Side-chain edits in a minibinder against Tax1-binding protein 3

The target is Tax1-binding protein 3, with this sequence: MALSLPSRLRLLQGTQTTHLLSIPTHPQLAFYLCQQRVEIHKLRQGENLILGFSIGGGIDQDPSQNPFSEDKTDKGIYVTRVSEGGPAEIAGLQIGDKIMQVNGWDMTMVTHDQARKRLTKRSEEVVRLLVTRQSLQKAVQQSMLS

The starting minibinder has this sequence: PSFEEMAERVVDKMERAAREGPSASRLRAIARDYDEFVRAVGRYGSPGERRYYGSVARDMMRVFMGLLRRWRASQ

Backbone model:
């Protein structure tokens, strides 16, 4: 009978048994967060400029409601939905991205409404986001460069 | 492919790397497949699927770090 994924992974962990079993921290959080720059060209739909994504978080929100973070005290702004075929998807934004800046403005210590207003300024048809994203591929590439 | 199939591809590659020795190309391939898996679960997964495959992903990360340490020690 084939072993389940959890069983196969536990066996593999057994062959790697030295220090890792005794470390009681969140070892994957900081090491795998990579910055990405995302440029969204808003879609004009009638009188509205459409981004094609939704946000959660903010300093006025309960951080434990963030399903994408193991740090339940993180009050940052994160992406909760990306509309299929929309401007955000075309630009490469992904669900779970933490938004760090919008057009150079800090988004790490803002209320939910402040974040929404910063993203939806009618005078800005292009928004450049700096986001952090978990990416093992990029972390490994950086780790392997001397 | 289903989430289970995506996860199995990652674990298959981890098992091969553990058995035959981690190399830079094997580690990069594992990391690429891991990222695709986690992104797919996050984008398309139900709450139950996210809980289950999130746990699988955490276990994968622990295994991967062991393989990476083995590779670095051999350099």
């Amino acid at each position: 009978m084939a072993l389940s994924l959890p069983s196969r992974l536990r066996l593999l962990q057994g062959t790697q048994t030295t220090h890792l079993l005794s470390i009681p921290t969140h070892p994957q959080l900081a090491f795998y967060l990579c910055q990405q720059r995302v440029e969204i060209h808003k879609l004009r739909q009638g009188e509205n400029l459409i981004l094609g994504f939704s946000i959660g978080g903010g300093i006025d929100q309960d951080p434990s409601q963030n399903p994408f973070s193991e740090d339940k005290t993180d009050k940052g702004i994160y992406v909760t939905r990306v509309s299929e075929g929309g401007p955000a998807e075309i630009a490469g934004l992904q669900i779970g991205d933490k938004i760090m800046q919008v057009n150079g403005w800090d988004m790490t210590m803002v209320t939910h409404d402040q974040a929404r207003k910063r993203l939806t300024k009618r005078s800005e048809e292009v928004v450049r986001l700096l986001v952090t994203r978990q990416s093992l591929q990029k972390a490994v590439q950086q780790s392997m460069l001397s | 492919p289903s989430f289970e199939e995506m996860a199995e591809r990652v674990v298959d590659k981890m098992e091969r790397a553990a058995r035959e020795g981690p190399s830079a190309s094997r580690l990069r391939a594992i990391a690429r497949d891991y990222d695709e898996f986690v992104r797919a679960v996050g984008r398309y997964g139900s709450p139950g699927e996210r809980r289950y495959y999130g746990s699988v992903a955490r276990d994968m990360m622990r295994v991967f770090m062991g393989l990476l340490r083995r590779w670095r020690a051999s350099q």

All structures and effects on binding described here come from computational prediction, and none has been measured.

Step 1 changes the binder's Met61 to Phe, in helix 3. The methionine rests against the target's Tyr32 and Leu136. The modelled interaction is essentially unchanged, so the starting design remains the running best. The ring keeps both neighbours and also reaches the target's Glu70 and Gln134, while the binder's Met65 loses touch with the target's Phe31. The site appears to have room for an aromatic group, but touching more residues brings no clear benefit here.

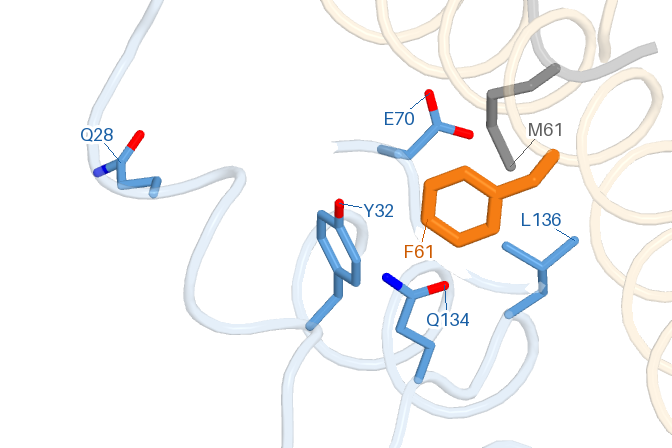
Met61 to Phe, with the old side chain in gray, the new one in orange and target residues, including Tyr32, Glu70, Gln134 and Leu136, in blue. Here and below, any dashes link polar atoms that lie close in one sampled model; a bond that most other predictions lack is treated as absent in the text.

Step 2 combines Asp12 to Ser and Glu15 to Asp in helix 1 with Ala31 to Val in helix 2. Both acids form salt bridges with the target's Arg8, Glu15 also lies against its Leu12, and Ala31 sits on its Leu136 and Gln137. The result is a predicted gain, and all three edits enter the running best.

Ser12 only grazes Arg8 and Asp15 keeps just the Leu12 contact, while the binder's Glu8 takes over pairing with the arginine. Val31 has the same neighbours as the alanine and may fill the space better. Further along helix 2, Val38 meets the target's Ile95 and Tyr44 hydrogen bonds to its Glu84, although Asp35 loses its hydrogen bonds to the target backbone. The gain cannot be assigned to any one edit.

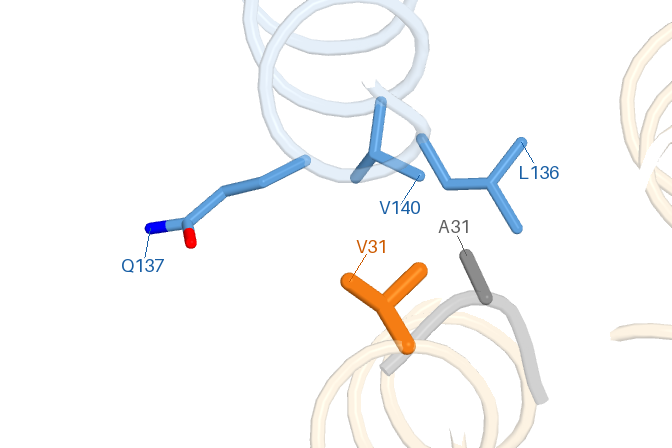
Ala31 to Val, shown with the target's Leu136, Gln137 and Val140.

Step 3 takes Asp15 back to Glu. The aspartate touches only the target's Leu12. The modelled interaction gets stronger, and Glu15 is carried forward. It stays on Leu12 and recovers the salt bridge to the target's Arg8, which now also hydrogen bonds with the binder's Ser12. The extra methylene probably gives the carboxylate the reach it needs. This suggests that step 2 succeeded despite Asp15, and shows why the members of a successful group of edits are worth testing singly.

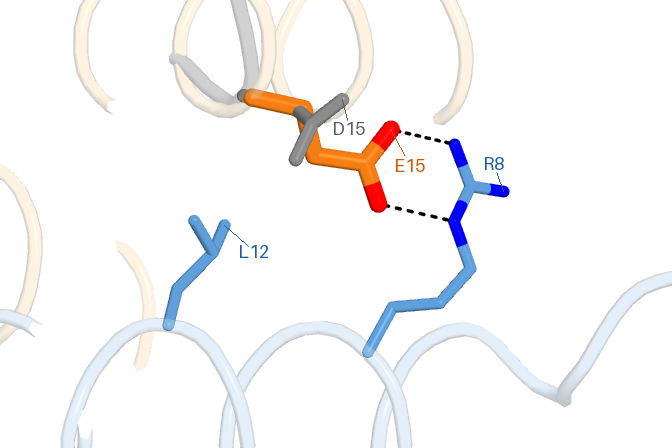
Asp15 to Glu, beside the target's Arg8 and Leu12.

Step 4 tries Met61 to Phe on the current running best, where the methionine lies against the target's Gln134 and Leu136. This time there is a predicted gain, and Phe61 is kept. The ring has the same partners as the methionine, and the new contacts appear elsewhere: the binder's Val38 and Val41 settle on the target's Ile95, and the binder's Arg62 hydrogen bonds to the target's Gln13. A rigid ring may seat the helices a little differently. Since the same edit makes no clear difference in step 1, its value seems to depend on the surrounding sequence.

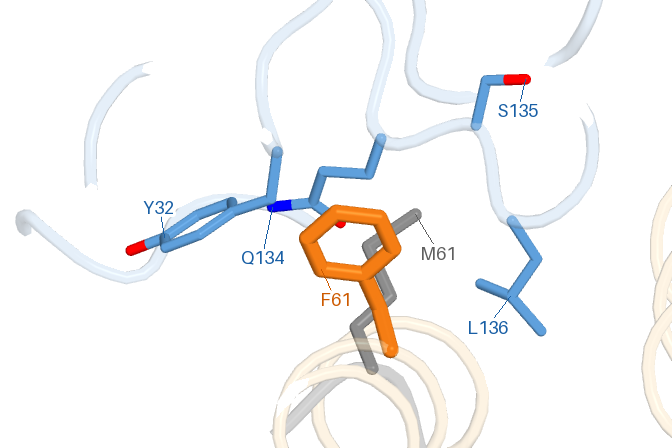
Met61 to Phe, with the target's Tyr32, Gln134, Ser135 and Leu136.

Step 5 changes Arg43 to Asn in helix 2, and Tyr52 to Arg and Arg58 to Leu in helix 3. Arg43 forms salt bridges with the target's Glu84 and Glu89, and Tyr52 touches its Pro6. Arg58 lies along the target loop from Phe68 to Glu70, hydrogen bonding to the backbone of Pro67 and passing near the positive Lys72. The predicted loss is large, and the edits are dropped.

Asn43 hydrogen bonds to the target's Glu89 and, through its backbone, to Val82, but it cannot form salt bridges. Arg52 finds no steady partner, and Leu58 retains only Glu70. Lost charge pairing and a looser hold on the loop are plausible causes, though the three effects cannot be separated.

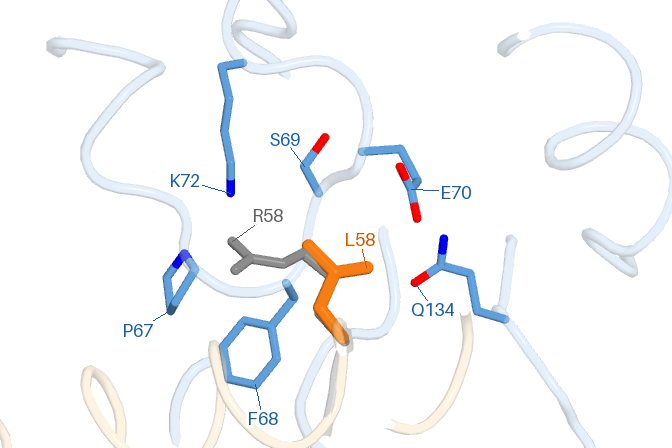
Arg58 to Leu, shown with the target's Pro67, Phe68, Ser69, Glu70 and Lys72.

Step 6 is Ala7 to Leu, in helix 1, where the alanine's methyl group meets the target's Leu5. The modelled interaction gets much weaker, so Ala7 stays. Leucine still touches Leu5, but the contacts around it rearrange. A few form, while the binder's Glu4, Val11 and Tyr52 come away from the target's Leu5, Leu9 and Pro6, respectively. The likely explanation is that the helices approach closely here, and a larger side chain shifts their fit even though it is suitably hydrophobic.

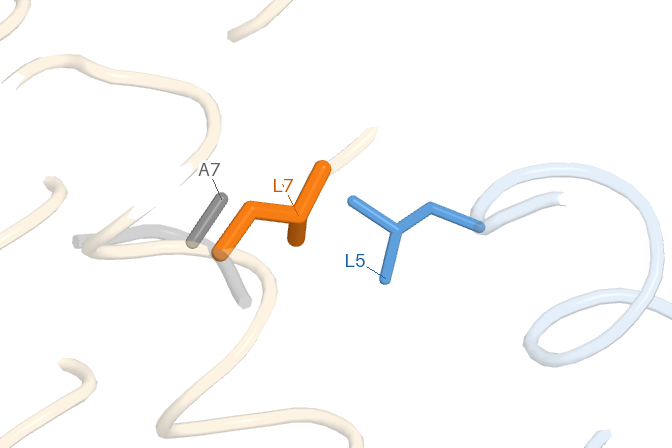
Ala7 to Leu, next to the target's Leu5.

Step 7 changes Leu68 to Tyr, in helix 3. The leucine nestles among Ala139, Val140 and Ser143 on the target's C-terminal helix. A large predicted loss follows, and the running best is unchanged. Tyrosine hydrogen bonds to Ser143 and reaches the target's Tyr32, but leaves Ala139 and Val140. The bond from the binder's Arg62 to the target's Gln13 also disappears. A new hydrogen bond apparently does not pay for giving up a snug nonpolar fit.

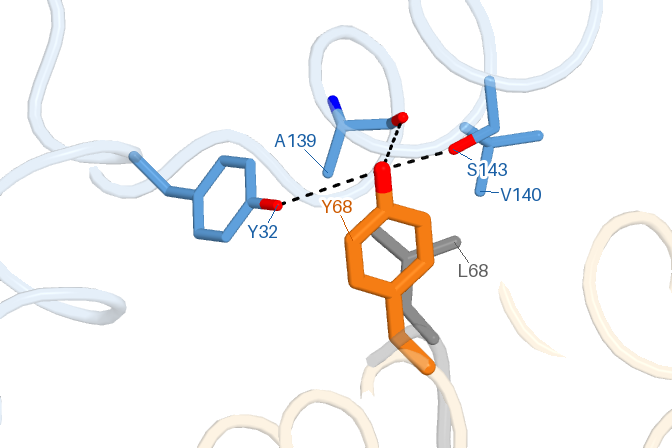
Leu68 to Tyr, among the target's Tyr32, Ala139, Val140 and Ser143.

Step 8 brings together Ile30 to Leu, Val31 to Ala and Tyr52 to Asp. Ile30, in helix 2, has no steady contact with the target, whereas Val31 sits on the target's Leu136 and Gln137, and Tyr52 on its Pro6. The modelled interaction becomes far weaker, and none of the edits is kept. Leu30 stays out of the interface, Ala31 keeps the valine's partners, and Asp52 loses Pro6. The binder's Asp35 regains its bonds to the target backbone, but its Glu4 and Ala7 leave the target's Leu5. Both steps that replace Tyr52 fare badly, which hints that its ring matters, although neither tests it alone.

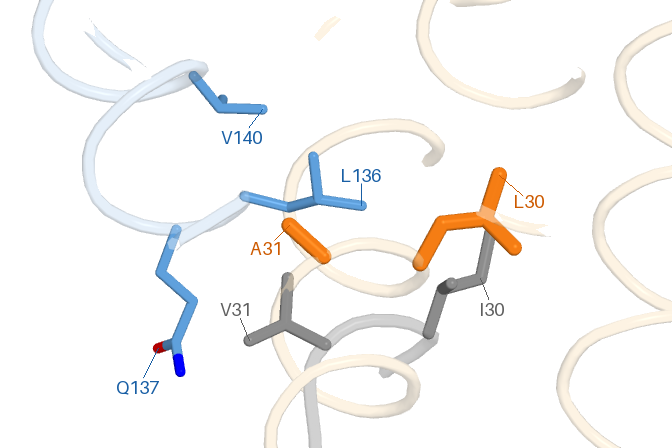
Val31 to Ala and Ile30 to Leu, with the target's Leu136, Gln137 and Val140.

Step 9 pairs two helix 2 edits, Ser25 to Ala and Asp35 to Glu, with Phe61 to Met. Ser25 has no lasting target contact, Asp35 just brushes the target's Gln137, and Phe61 lies on its Gln134 and Leu136. This gives a predicted loss, and the set is discarded. Contacts at the edited positions stay the same, but the binder's Val38 and Val41 lift off the target's Ile95. That mirrors step 4 and makes removal of the ring the likeliest cause, without clearing the other two edits.

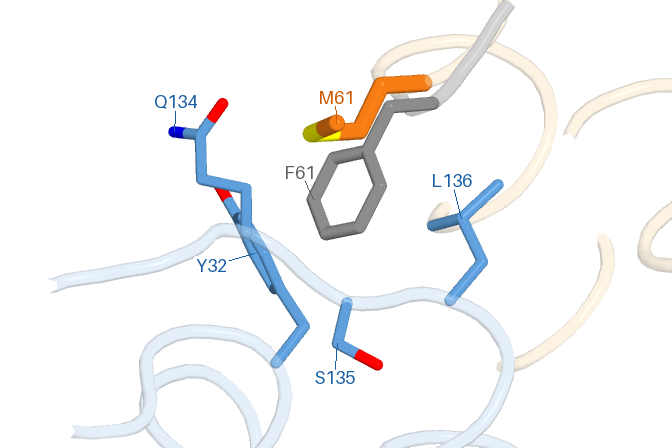
Phe61 to Met, near the target's Tyr32, Gln134, Ser135 and Leu136.

Step 10 edits each helix, with Ser12 to Tyr, Arg43 to Lys and Asp59 to Trp. Ser12 hydrogen bonds to the target's Arg8, Arg43 pairs with its Glu84 and Glu89, and Asp59 touches its Leu9 while sitting near its negatively charged Glu70. The modelled interaction weakens, so the running best stands. Tyr12 hardly reaches Arg8, and Lys43 keeps the salt bridge to Glu89 but not to Glu84, perhaps because an amine spans less than a guanidinium group. Trp59 spreads over the target's Leu9, Arg10 and Gln13, yet the added surface does not rescue the combination.

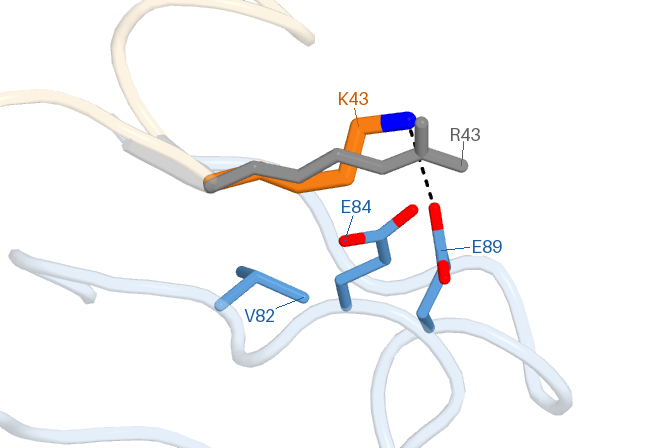
Arg43 to Lys, shown with the target's Val82, Glu84 and Glu89.

Step 11 changes Arg50 to His, in helix 3. The arginine hydrogen bonds to the backbone of the target's Thr80 and lies against its Arg81, despite their shared positive charge. The outcome is a large predicted loss, and Arg50 is retained. Histidine keeps both contacts and removes the charge repulsion, while the binder's Arg62 loses its hydrogen bond to the target's Gln13. These contacts do not explain so large a drop.

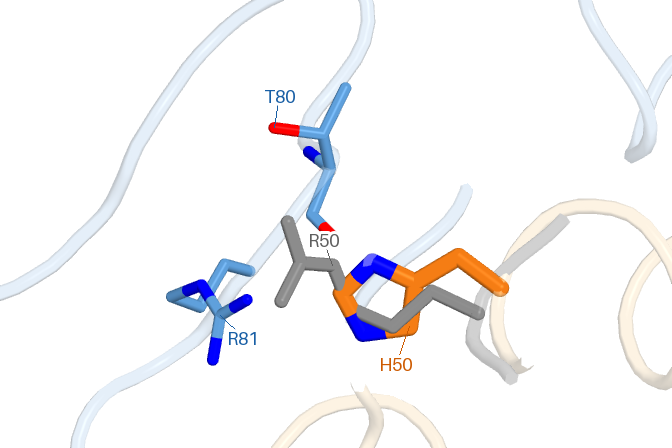
Arg50 to His, beside the target's Thr80 and Arg81.

Step 12 is Leu67 to Tyr, at a helix 3 position that leans on the target's Gln16. The modelled interaction gets weaker, and the leucine stays. Tyrosine leaves Gln16 and only skims the target's Leu12, and the binder's Ser12 no longer bonds to the target's Arg8. The longer, stiffer side chain probably cannot occupy the space that leucine uses.

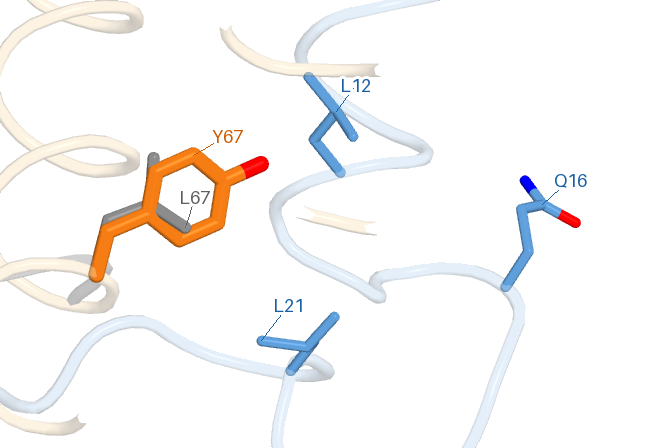
Leu67 to Tyr, with the target's Leu12, Gln16 and Leu21.

Step 13 changes Arg50 to Lys, again replacing the residue that holds the target strand at Thr80 and Arg81. The predicted loss is again large, and the edit is rejected. Lysine remains near the charge of Arg81, loses the Thr80 hydrogen bond and moves onto the target's Ile95. The binder's Val38 and Val41 leave Ile95, and the backbone bond between its Gly42 and the target's Val82 breaks. Histidine preserves the hydrogen bond and lysine the charge, yet neither suffices, so the position may need arginine's particular combination of length, shape and bonding groups.

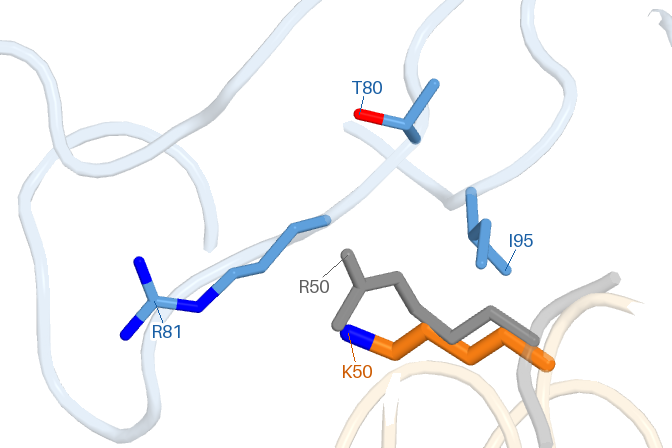
Arg50 to Lys, near the target's Thr80, Arg81 and Ile95.

Step 14 changes Asp59 to Glu, in helix 3. The aspartate touches the target's Leu9 and lies close to its Glu70. A predicted loss results, leaving Asp59 in place. Glutamate keeps Leu9 and escapes the nearby negative charge, but the binder's Ala7 parts from the target's Leu5, and the binder's Arg62 loses its bond to the target's Gln13. The same losses accompany Trp59 in step 10, so extra size here may disturb the neighbouring fit.

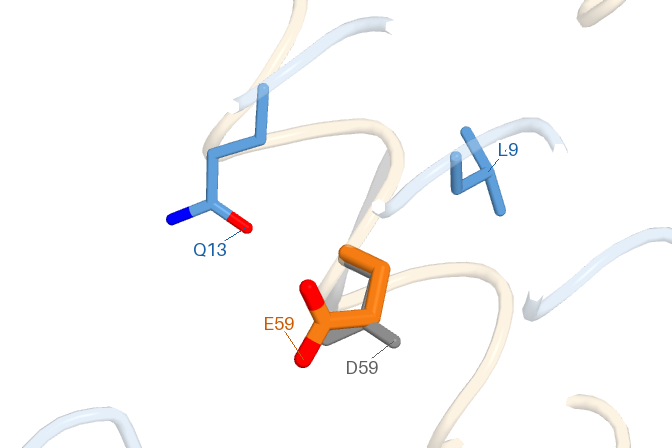
Asp59 to Glu, shown with the target's Leu9 and Gln13.

Step 15 is Leu27 to Phe, in helix 2, where the leucine meets the target's Met144. The prediction hardly moves, and the running best keeps Leu27. The ring gives up Met144 for a glancing contact with the target's Val140, and nothing else shifts. This position seems more forgiving, possibly because the binder's Ala24 and Trp71 also cover Met144.

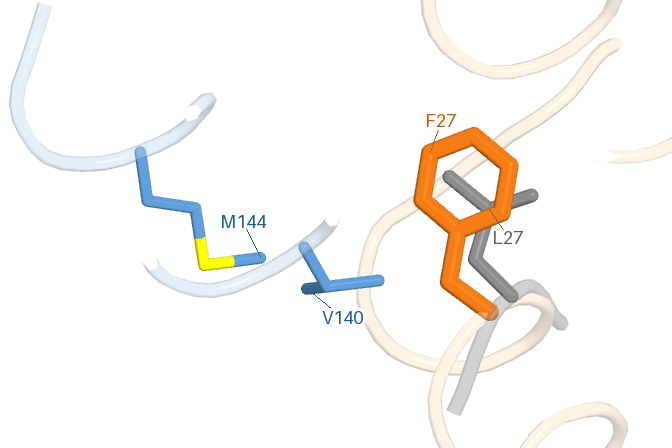
Leu27 to Phe, next to the target's Val140 and Met144.

Step 16 changes Met14 to Gln, in helix 1. The methionine makes only light contact with the target's Leu9 and Leu12. The modelled interaction comes out weaker, so Met14 remains. Glutamine touches the same leucines just as lightly, but the hydrogen bond from the binder's Ser12 to the target's Arg8 is gone. A polar amide is probably a poorer match for these oily surroundings, even with so little direct contact.

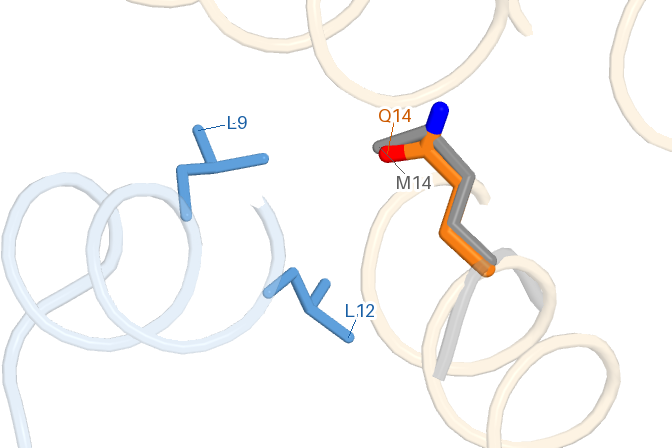
Met14 to Gln, beside the target's Leu9 and Leu12.

Step 17 changes Gly42 to Phe, in helix 2. The glycine's backbone hydrogen bonds to the backbone of Val82, in a target strand. There is a large predicted loss, and the glycine is kept. Phenylalanine loses that bond and lands on the target's Ile95, which the binder's Val38 and Val41 vacate, while the binder's Arg43 no longer lies against the target's Glu84. Having no side chain is probably what lets position 42 approach the strand so closely.

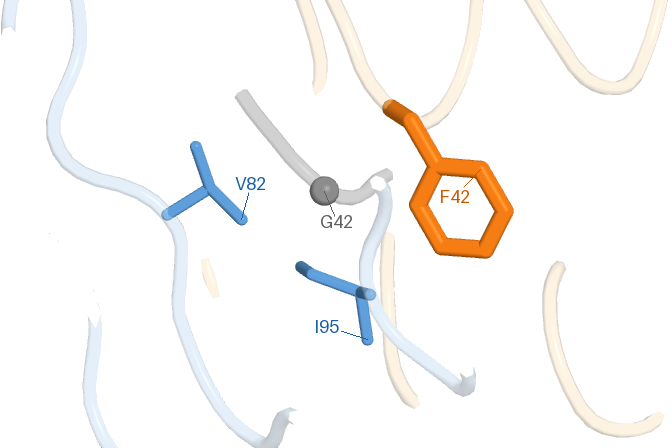
Gly42 to Phe, with the target's Val82 and Ile95.

The best design overall is the one from step 4. It carries Asp12 to Ser, Ala31 to Val and Met61 to Phe, which together give a large predicted gain over the start and a confidently modelled interface.

Its sequence is: PSFEEMAERVVSKMERAAREGPSASRLRAIVRDYDEFVRAVGRYGSPGERRYYGSVARDMFRVFMGLLRRWRASQ

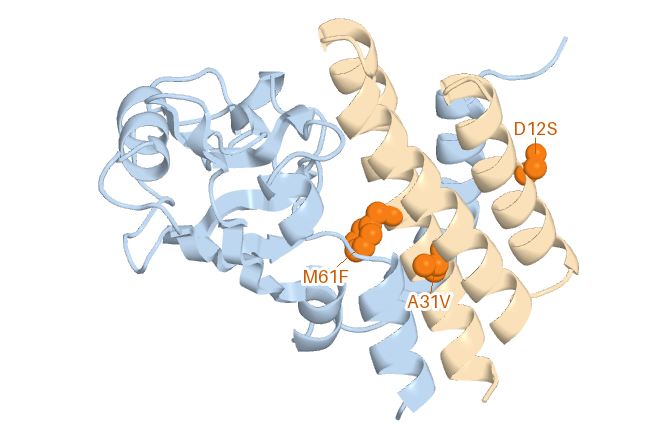
The whole final complex, with the target in pale blue, the binder in pale orange and the side chains that differ from the start as orange spheres.

The predictions favor a binder that covers the target's helical patches with closely fitted nonpolar side chains. Against the target's Leu5, Leu9 and Leu12, that means a small Ala7 along with Val11, Met60 and Val63, with Met14 nearby and Leu67 on the target's Gln16. Along the target's Leu136 to Met144, it means Val31, Tyr34, Phe64, Leu68 and Trp71, plus Phe61 once Ser12 and Val31 are present. The binder's Val38 and Val41 cover the target's Ile95, and its Tyr52 probably contributes at the target's Pro6.

For polar contacts, the predictions favor Glu8, Ser12 and the longer acid Glu15 around the target's Arg8. At the target strand from Thr80 to Val82 they favor arginine at binder position 50 and glycine at 42, with Arg43 apparently well suited to the target's Glu84 and Glu89. They disfavor added bulk at binder positions 7, 42 and 59, tyrosine in place of Leu67 or Leu68, a polar amide at 14, and even seemingly conservative replacements for Arg50.